Changing a nanobody against an anti-sigma factor antagonist

Our target is the anti-sigma factor antagonist from Anaerosporomusa subterranea.

The target sequence: MNGNLRVEGEQVVLTVGGDFQGRNAADVRDALIECLQNGHHSIVVDLTDVSAINATGLGVLISIQQRLESLDGKLSLQGVNNSLKQVFERTRLCQTFGI

The starting nanobody, numbered sequentially along its chain: QVQLVESGGGLVQAGGSLRLSCAASGFTSGINIMHWYRQAPGKEREWVAAIDIAIGFTHYADSVKGRFTISRDNAKNTVYLQMNSLKPEDTAVYYCNVTNLDDDGELYDYWGQGTQVTVSS

Predicted complex (target, then binder):
Amino acid sequence: MNGNLRVEGEQVVLTVGGDFQGRNAADVRDALIECLQNGHHSIVVDLTDVSAINATGLGVLISIQQRLESLDGKLSLQGVNNSLKQVFERTRLCQTFGI
Amino acid sequence: QVQLVESGGGLVQAGGSLRLSCAASGFTSGINIMHWYRQAPGKEREWVAAIDIAIGFTHYADSVKGRFTISRDNAKNTVYLQMNSLKPEDTAVYYCNVTNLDDDGELYDYWGQGTQVTVSS
Repeated sequence: MNGNLRVEGEQVVLTVGGDFQGRNAADVRDALIECLQNGHHSIVVDLTDVSAINATGLGVLISIQQRLESLDGKLSLQGVNNSLKQVFERTRLCQTFGI
Repeated sequence: QVQLVESGGGLVQAGGSLRLSCAASGFTSGINIMHWYRQAPGKEREWVAAIDIAIGFTHYADSVKGRFTISRDNAKNTVYLQMNSLKPEDTAVYYCNVTNLDDDGELYDYWGQGTQVTVSS
């Protein structure tokens, strides 16, 4: 539902539409799982249009990264604004997500 | 309510080793990240180490890289700090910290009482 999926070289880019919480977080999780099932193990999540993330949203990113790590893949983030970056800095996840 | 109990501090000679533990309880929701900090007399509290809960990357302050090792027992909600090749400069109160992100998107810090580490020459 939410997300604009495109292929950029060897990566798949998923654009998140709206704040990364609640139902939108669940929809993003389902889209990422579908990417994994289709054999995409190098995934970028674009957060350019996202101004807020909560525990549910962060939990989605963490769980997908854990799955990708077991598949020798990687989830990366782009478009992270200053307020969102504070969340990743305080949780020490910047390196994990390449930001 | 989050509760953090540090243990394992003490007096040790330079070049020696200590292992700190931090047991956490009272987590009810959200994402909880455990860290080690320390505060030497007359200095600001500084971050020491963390372990990435996603894929297990360990992160260290430059001053301790190669000497300290952080690990976690997820079943016990316990984080350890193995401190080797200790120097007098490592003398500090060591604090366990939890950074929590909740369902409203708010960040909180919780602190333990600290455990003293004293490294004598």

Every structure and every effect on binding here comes from computation, not measurement.

Mutant 1. We change the binder's phenylalanine 57 to arginine, in CDR2, where the ring rests against target Gln95 and Thr96. The predicted effect on binding, judged against the starting design, is neutral. Arginine gives up those contacts for a salt bridge to target Glu69, apparently an even trade. The starting design remains the parent.

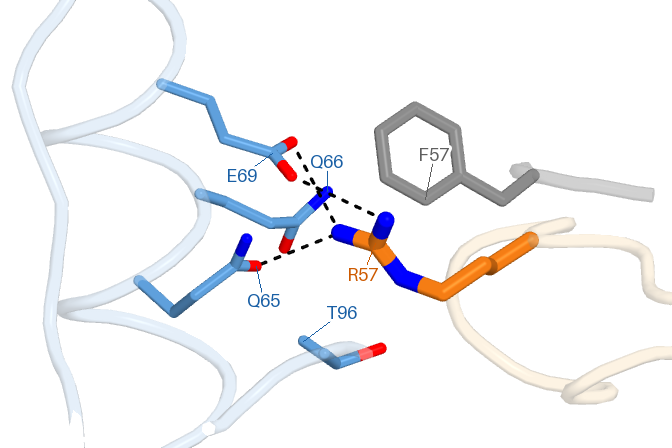
Phenylalanine 57 to arginine near target Glu69 and Thr96, with the old side chain gray, the new one orange and the target's residues blue. Here and below, any dashes link polar atoms that lie close in one sampled model; the discussion ignores those that don't recur across predictions.

Mutant 2. In CDR3, we change leucine 101 to phenylalanine and tyrosine 108 to methionine. The leucine nestles among target Asn54, Ala55, Leu58 and Val87, while the tyrosine only grazes target Arg90. The pair is predicted to reduce affinity sharply, and we keep the parent. No reliable complex emerges. A rigid ring may not fit the leucine's niche, though we cannot separate the two changes.

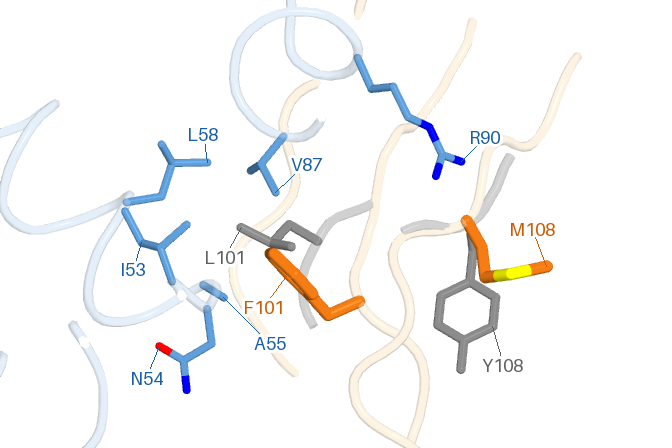
Leucine 101 to phenylalanine and tyrosine 108 to methionine, with target Asn54, Leu58, Val87 and Arg90.

Mutant 3. Now take isoleucine 33 to valine, in CDR1, where the side chain leans on the target's helical Thr91. The modelled interface is plausibly more stable, and this becomes the parent. Valine touches the same threonine, so the contacts do not explain the gain. Perhaps a branched side chain one carbon smaller settles in more easily.

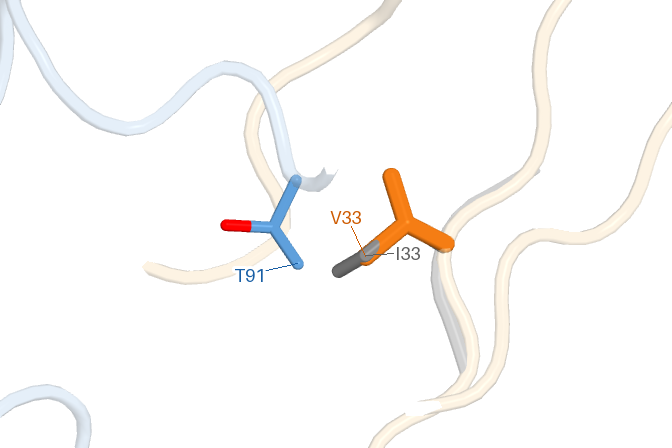
Isoleucine 33 to valine beside target Thr91.

Mutant 4. We change valine 33 to asparagine, alanine 54 to glycine, isoleucine 55 to methionine and leucine 107 to valine. On the target, the valine meets Thr91, and the alanine meets Ile62 while its backbone hydrogen-bonds to Gln66. The isoleucine lies against target Gln65, Glu69 and Thr96, and the leucine against Val87 and Arg90. The predicted complex seems far more loosely bound, so the parent stays. No placement is trustworthy, possibly because nonpolar contact is weakened in all three loops at once.

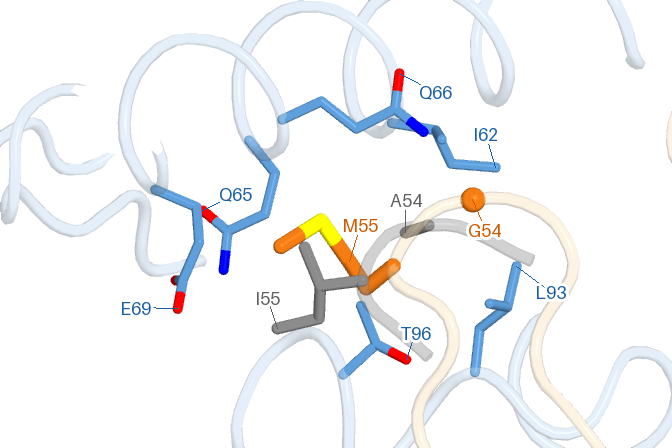
Isoleucine 55 to methionine and alanine 54 to glycine, with target Ile62, Gln66, Glu69 and Thr96.

Mutant 5. We change aspartate 52 to leucine and phenylalanine 57 to arginine in CDR2, and aspartate 103 to tyrosine and glycine 105 to alanine in CDR3. Asp52 hydrogen-bonds to target Thr96, and Phe57 touches target Gln95 and Thr96. The backbone of Asp103 bonds to target Asn54, which Gly105 brushes along with target Ile53. This mutant shows better predicted binding, and all four changes go forward. Leu52 now meets target Ile62, which the binder's Ile53 and Ala54 release, and Arg57 pairs with target Glu69. Tyr103 keeps the backbone bond and covers target Ala55 and Thr56, while Ala105 settles against target Asn54. Added nonpolar contact is a likely reason, but no single change can claim it.

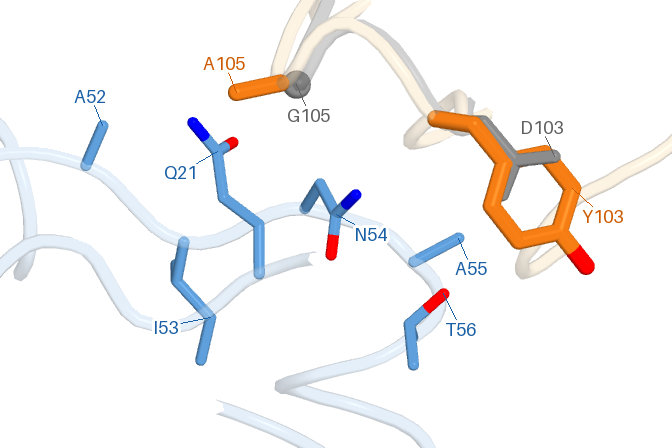
Aspartate 103 to tyrosine and glycine 105 to alanine, with target Asn54, Ala55 and Thr56.

Mutant 6. Next come serine 29 to proline, valine 33 to isoleucine, tyrosine 103 to aspartate and alanine 105 to glycine. The serine has no lasting partner, the valine touches target Thr91, and the other two cover target Asn54 through Thr56. The computed effect on binding is a reduction, and we keep the parent. Pro29 also stays clear of the target, Ile33 additionally reaches target Arg92, and Asp103 hydrogen-bonds to target Thr56. Those gains may not repay the loss of the ring, the alanine's methyl and a bond from binder His35 to the backbone of target Arg90.

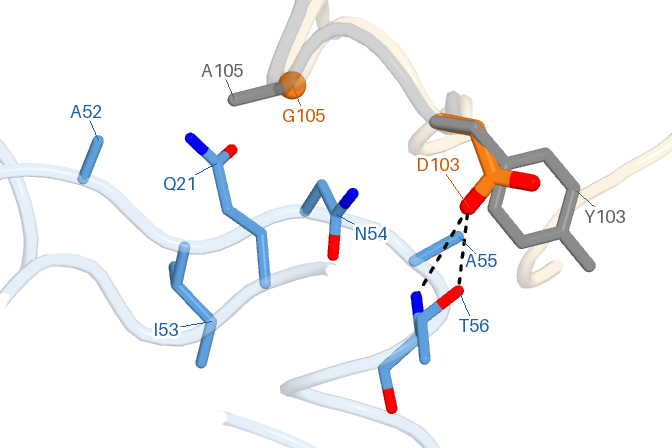
Tyrosine 103 to aspartate and alanine 105 to glycine, with target Asn54, Ala55 and Thr56.

Mutant 7. We change leucine 52 to threonine, aspartate 104 to tyrosine, leucine 107 to arginine and aspartate 109 to leucine. Leu52 contacts target Ile62, and Asp104 skims target Asn54. Leu107 lies against target Val87 and Arg90, and Asp109 forms a salt bridge with that arginine. The set is predicted to reduce affinity greatly, so the parent stands. There is no dependable structure to inspect, but removing an acid and adding a positive charge beside target Arg90 is a plausible cause.

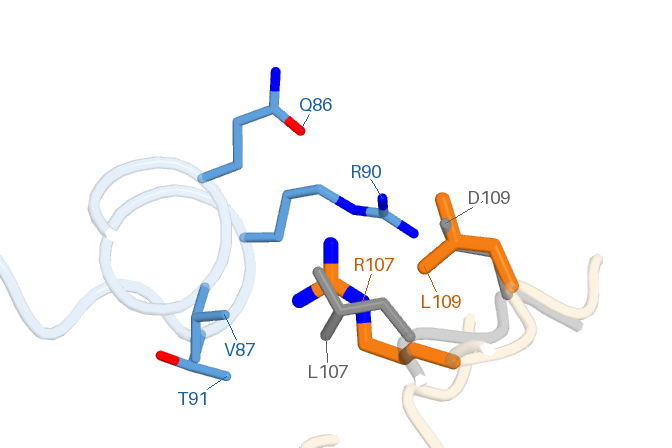
Leucine 107 to arginine and aspartate 109 to leucine, laid onto the parent's pose near target Val87 and Arg90.

Mutant 8. Here we have glycine 30 to serine, in CDR1, and tyrosine 103 to aspartate. The glycine just reaches target Ala55, and the tyrosine covers target Ala55 and Thr56. The modelled interface is plausibly much less stable, and neither change is kept. Serine makes the same faint contact, and aspartate retains only the backbone bond to target Asn54. The binder's Tyr37 and Ala50 also lose hold of target Arg92. Mutant 6 carries the same aspartate at less cost, which casts some suspicion on the serine.

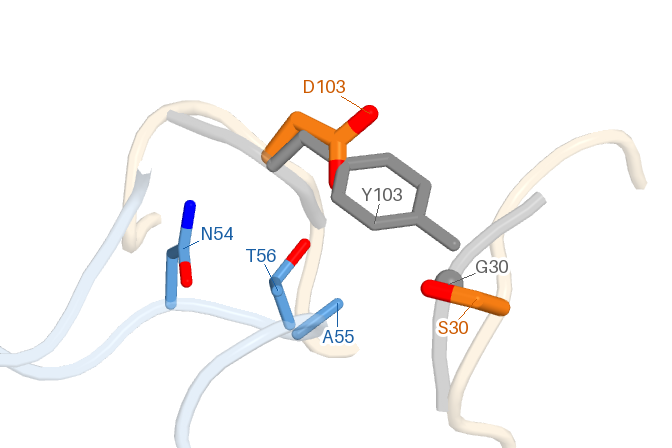
Tyrosine 103 to aspartate and glycine 30 to serine, with target Asn54, Ala55 and Thr56.

Mutant 9. We change isoleucine 31 to leucine, isoleucine 55 to lysine, leucine 101 to valine and aspartate 102 to glutamate. Ile31 touches target Ala55, Leu58 and Ile62, and Ile55 touches target Gln66. Leu101 fills its niche, and Asp102 bonds backbone to backbone with target Ala55. The predicted complex seems much more loosely bound, and the parent stays. Glu102 preserves the bond, but Leu31 swaps target Ile62 for Thr91, Lys55 moves onto target Ile62, and Val101 loses target Ala55 and Val87. Even similar side chains may fit this hydrophobic surface poorly, though the blame could be shared.

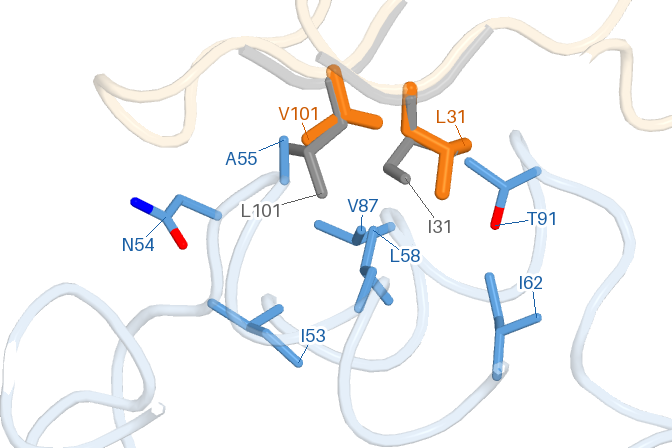
Leucine 101 to valine and isoleucine 31 to leucine, with target Ala55, Leu58, Ile62, Val87 and Thr91.

Mutant 10. Consider threonine 99 to tryptophan, in CDR3, where the threonine sits against target Arg90. This mutant shows far poorer predicted binding and is set aside. The model finds no convincing way to dock it, which suggests that a large indole has no room here.

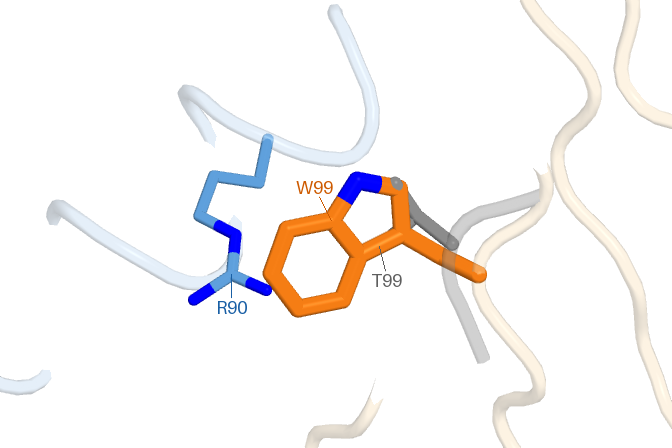
Threonine 99 to tryptophan, laid onto the parent's pose beside target Arg90.

Mutant 11. We change arginine 57 to serine and tyrosine 103 to aspartate. The arginine pairs with target Glu69, and the tyrosine lies over target Ala55 and Thr56. The predicted effect on binding is a reduction, so the parent holds. Serine finds no regular partner, while aspartate keeps the backbone bond to target Asn54 and adds a hydrogen bond to Thr56. That probably cannot replace both a salt bridge and an aromatic contact.

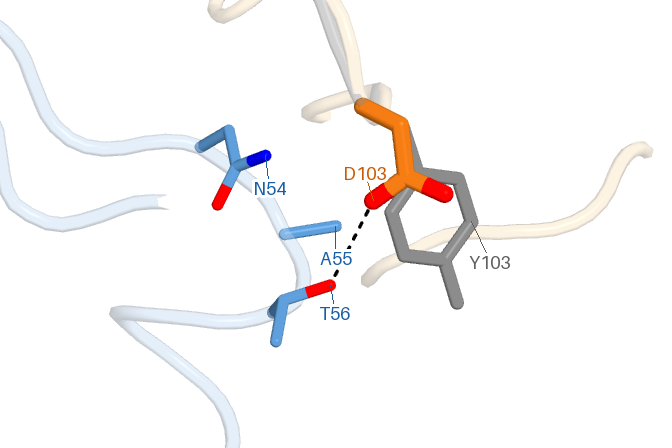
Tyrosine 103 to aspartate, with target Asn54, Ala55 and Thr56.

Mutant 12. Now we make leucine 52 to phenylalanine and tyrosine 108 to histidine. The leucine touches target Ile62, and the tyrosine is at the fringe of target Arg90. The pair is predicted to enhance affinity, and becomes the parent. Phe52 spans target Ile62, Thr91 and Leu93, and binder Arg57 now hydrogen-bonds to target Gln65, although some contacts with target Arg92 and Gln66 fade. His108 makes no persistent contact. The ring's wider reach is thus the likelier explanation, though it is not tested alone.

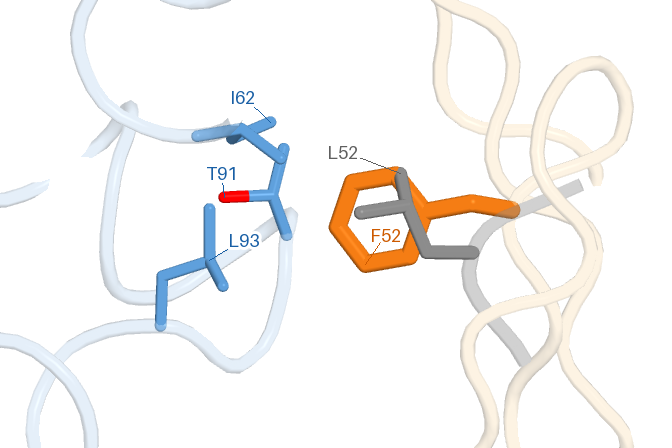
Leucine 52 to phenylalanine among target Ile62, Thr91 and Leu93.

Mutant 13. In CDR3, we change threonine 99 to isoleucine and alanine 105 to valine. They rest against target Arg90 and Asn54, respectively. The modelled interface is plausibly far less stable, and we keep the parent. Both new side chains retain those partners, but binder Leu101 loses target Val87. The extra bulk may nudge the loop out of its seat.

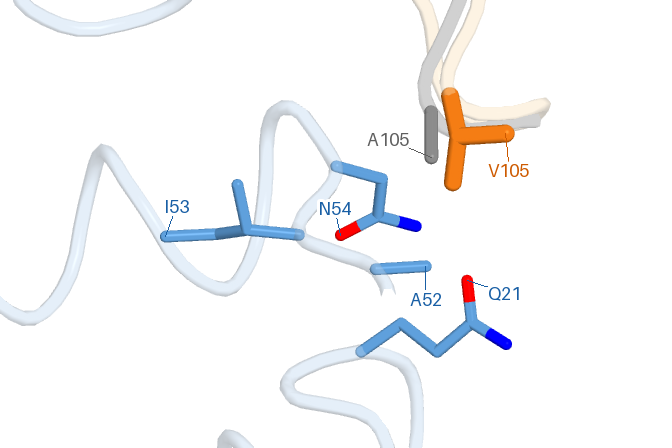
Alanine 105 to valine beside target Ile53 and Asn54.

Mutant 14. We change isoleucine 31 to aspartate, leucine 101 to serine, aspartate 102 to proline and leucine 107 to lysine. The three hydrophobic residues together cover target Ala55, Leu58 and Val87, and the backbone of Asp102 bonds to target Ala55. The predicted complex seems far more loosely bound, so the parent stays. The binder shifts: Asp31 hardly reaches target Ala55, Ser101 disengages, Pro102 moves to target Arg90 and Thr91, and Lys107 keeps only Arg90. Polar groups presumably suit this surface badly, and proline has no backbone NH to donate.

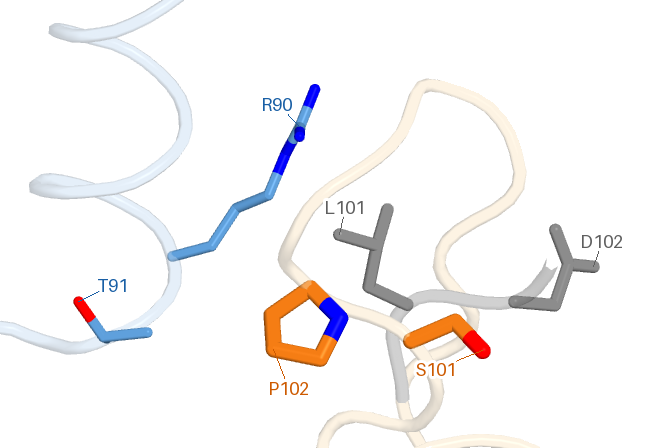
Leucine 101 to serine and aspartate 102 to proline, with the old binder laid onto the new pose near target Arg90 and Thr91.

Mutant 15. Take phenylalanine 52 to histidine, at the ring that bridges target Ile62, Thr91 and Leu93. This mutant shows essentially unchanged predicted binding, and phenylalanine stays. Histidine loses target Ile62 but keeps the other two and hydrogen-bonds to the backbone of Thr91. Binder Arg57 also switches from target Gln65 to Glu69. A smaller, polar ring can apparently make up for lost hydrophobic contact.

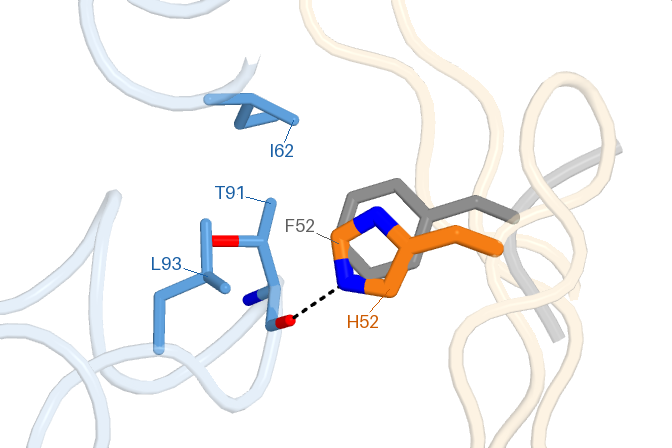
Phenylalanine 52 to histidine among target Ile62, Thr91 and Leu93.

Mutant 16. We change asparagine 97 to arginine, at the base of CDR3, where the asparagine has no consistent target partner. The computed effect on binding is neutral, and the parent remains. The new positive charge sits near target Arg90, and binder Tyr37 and His59 lose target Arg92. In return, binder His35 touches target Arg92 and binder Thr99 bonds to the backbone of target Arg90, so the effects may cancel.

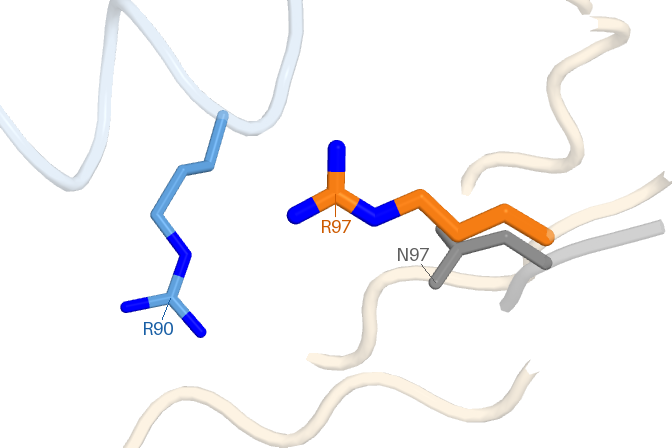
Asparagine 97 to arginine near target Arg90.

Mutant 17. We change glycine 30 to asparagine, where the glycine only brushes target Ala55. This is predicted to reduce affinity sharply, and we keep the glycine. Asparagine has no stable contact, yet binder Ile31 loses target Leu58, and the hydrogen bonds from binder His35 and Arg57 disappear. Together with mutant 8, this suggests that CDR1 relies on glycine's small size or backbone freedom to position its neighbors.

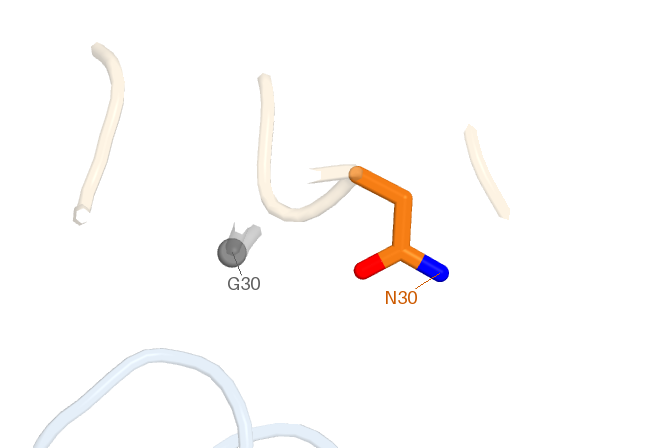
Glycine 30 to asparagine, with the old binder laid onto the new pose and no target residue close enough to draw.

Mutant 18. We change valine 33 to isoleucine, phenylalanine 52 to aspartate, tyrosine 103 to aspartate and alanine 105 to glycine, all starting residues. The first two touch target Thr91, with the ring also reaching Ile62 and Leu93, and the others cover target Asn54 and Ala55. The modelled interface is plausibly much less stable, so the parent stands. Ile33 keeps its contact and Asp103 its backbone bond, but Asp52 scarcely reaches target Ile62 and Gly105 only skims the target. Stripping nonpolar surface from both CDR2 and CDR3 is the likely cost.

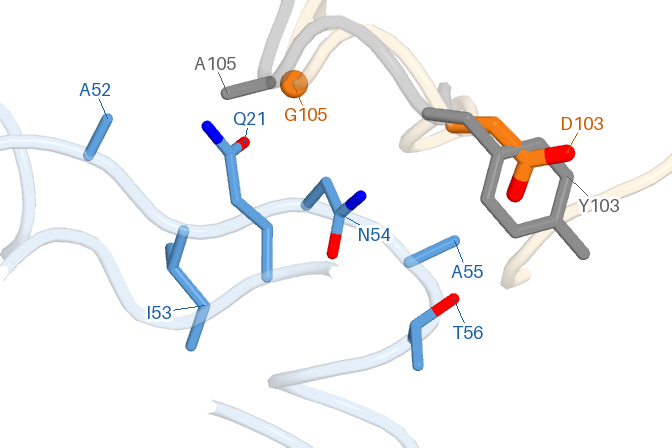
Tyrosine 103 to aspartate and alanine 105 to glycine, with target Ile53, Asn54 and Ala55.

Mutant 19. We change glycine 30 to methionine, histidine 59 to methionine, aspartate 102 to lysine and alanine 105 to leucine. Gly30 grazes target Ala55, and the backbone of Asp102 bonds to it. His59 touches target Arg92, and Ala105 touches target Asn54. The predicted complex seems far more loosely bound, and the parent stays. No credible arrangement emerges. Crowding at binder positions 30 and 105 would fit the earlier mutants, but the other changes may contribute.

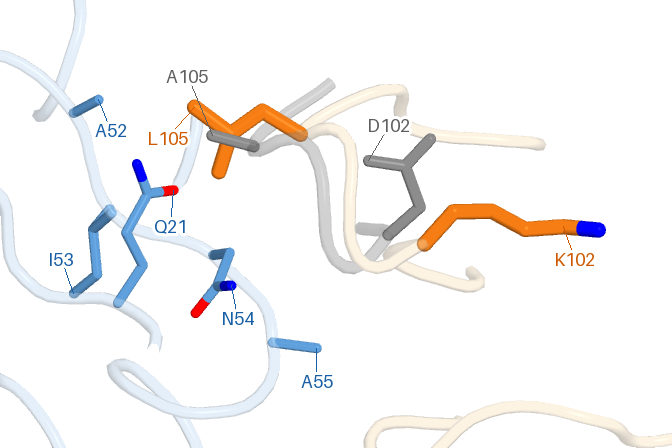
Alanine 105 to leucine and aspartate 102 to lysine, with target Ile53, Asn54 and Ala55.

Our best design, then, is mutant 12, which carries Val33, Phe52, Arg57, Tyr103, Ala105 and His108. Its modelled interface is a confident one, and it is predicted to bind far better than the starting nanobody.

Its sequence: QVQLVESGGGLVQAGGSLRLSCAASGFTSGINVMHWYRQAPGKEREWVAAIFIAIGRTHYADSVKGRFTISRDNAKNTVYLQMNSLKPEDTAVYYCNVTNLDYDAELHDYWGQGTQVTVSS

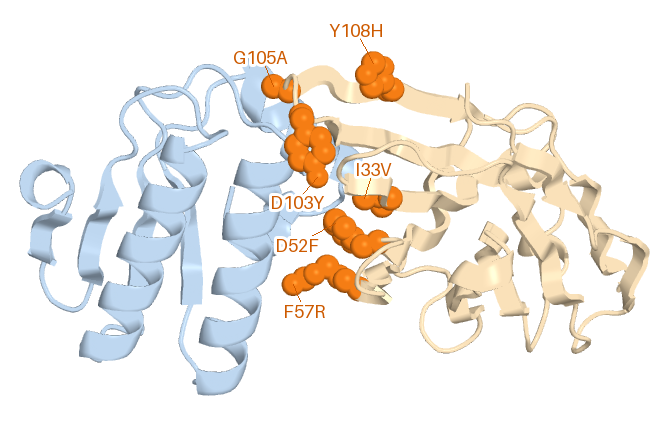
The whole final complex, with the target pale blue, the binder pale orange and the side chains that differ from the start as orange spheres.

So what does this target want? The predictions favor closely fitted nonpolar side chains on its helices: binder Ile31 and Leu101 over target Ala55 and Leu58, binder Leu107 at target Val87, and binder Val33 at target Thr91. At binder position 52 they favor a ring, either phenylalanine or histidine, reaching target Thr91 and Leu93. Around target Asn54 and Ala55, they favor backbone hydrogen bonds from binder positions 102 and 103, with tyrosine at 103 and a small alanine at 105, although those two are never tested alone.

Polar partners complete the predicted interface. Binder Asp109 and His35 hold target Arg90, binder Tyr37, Trp47 and His59 surround target Arg92, and binder Arg57 reaches target Gln65. The predictions favor keeping glycine at binder position 30 and a small side chain at 99. Mostly on the evidence of combined changes, they also favor avoiding extra bulk at 105, any resizing of Leu101, and charged or polar replacements for the binder's hydrophobic residues at 31, 101 and 107.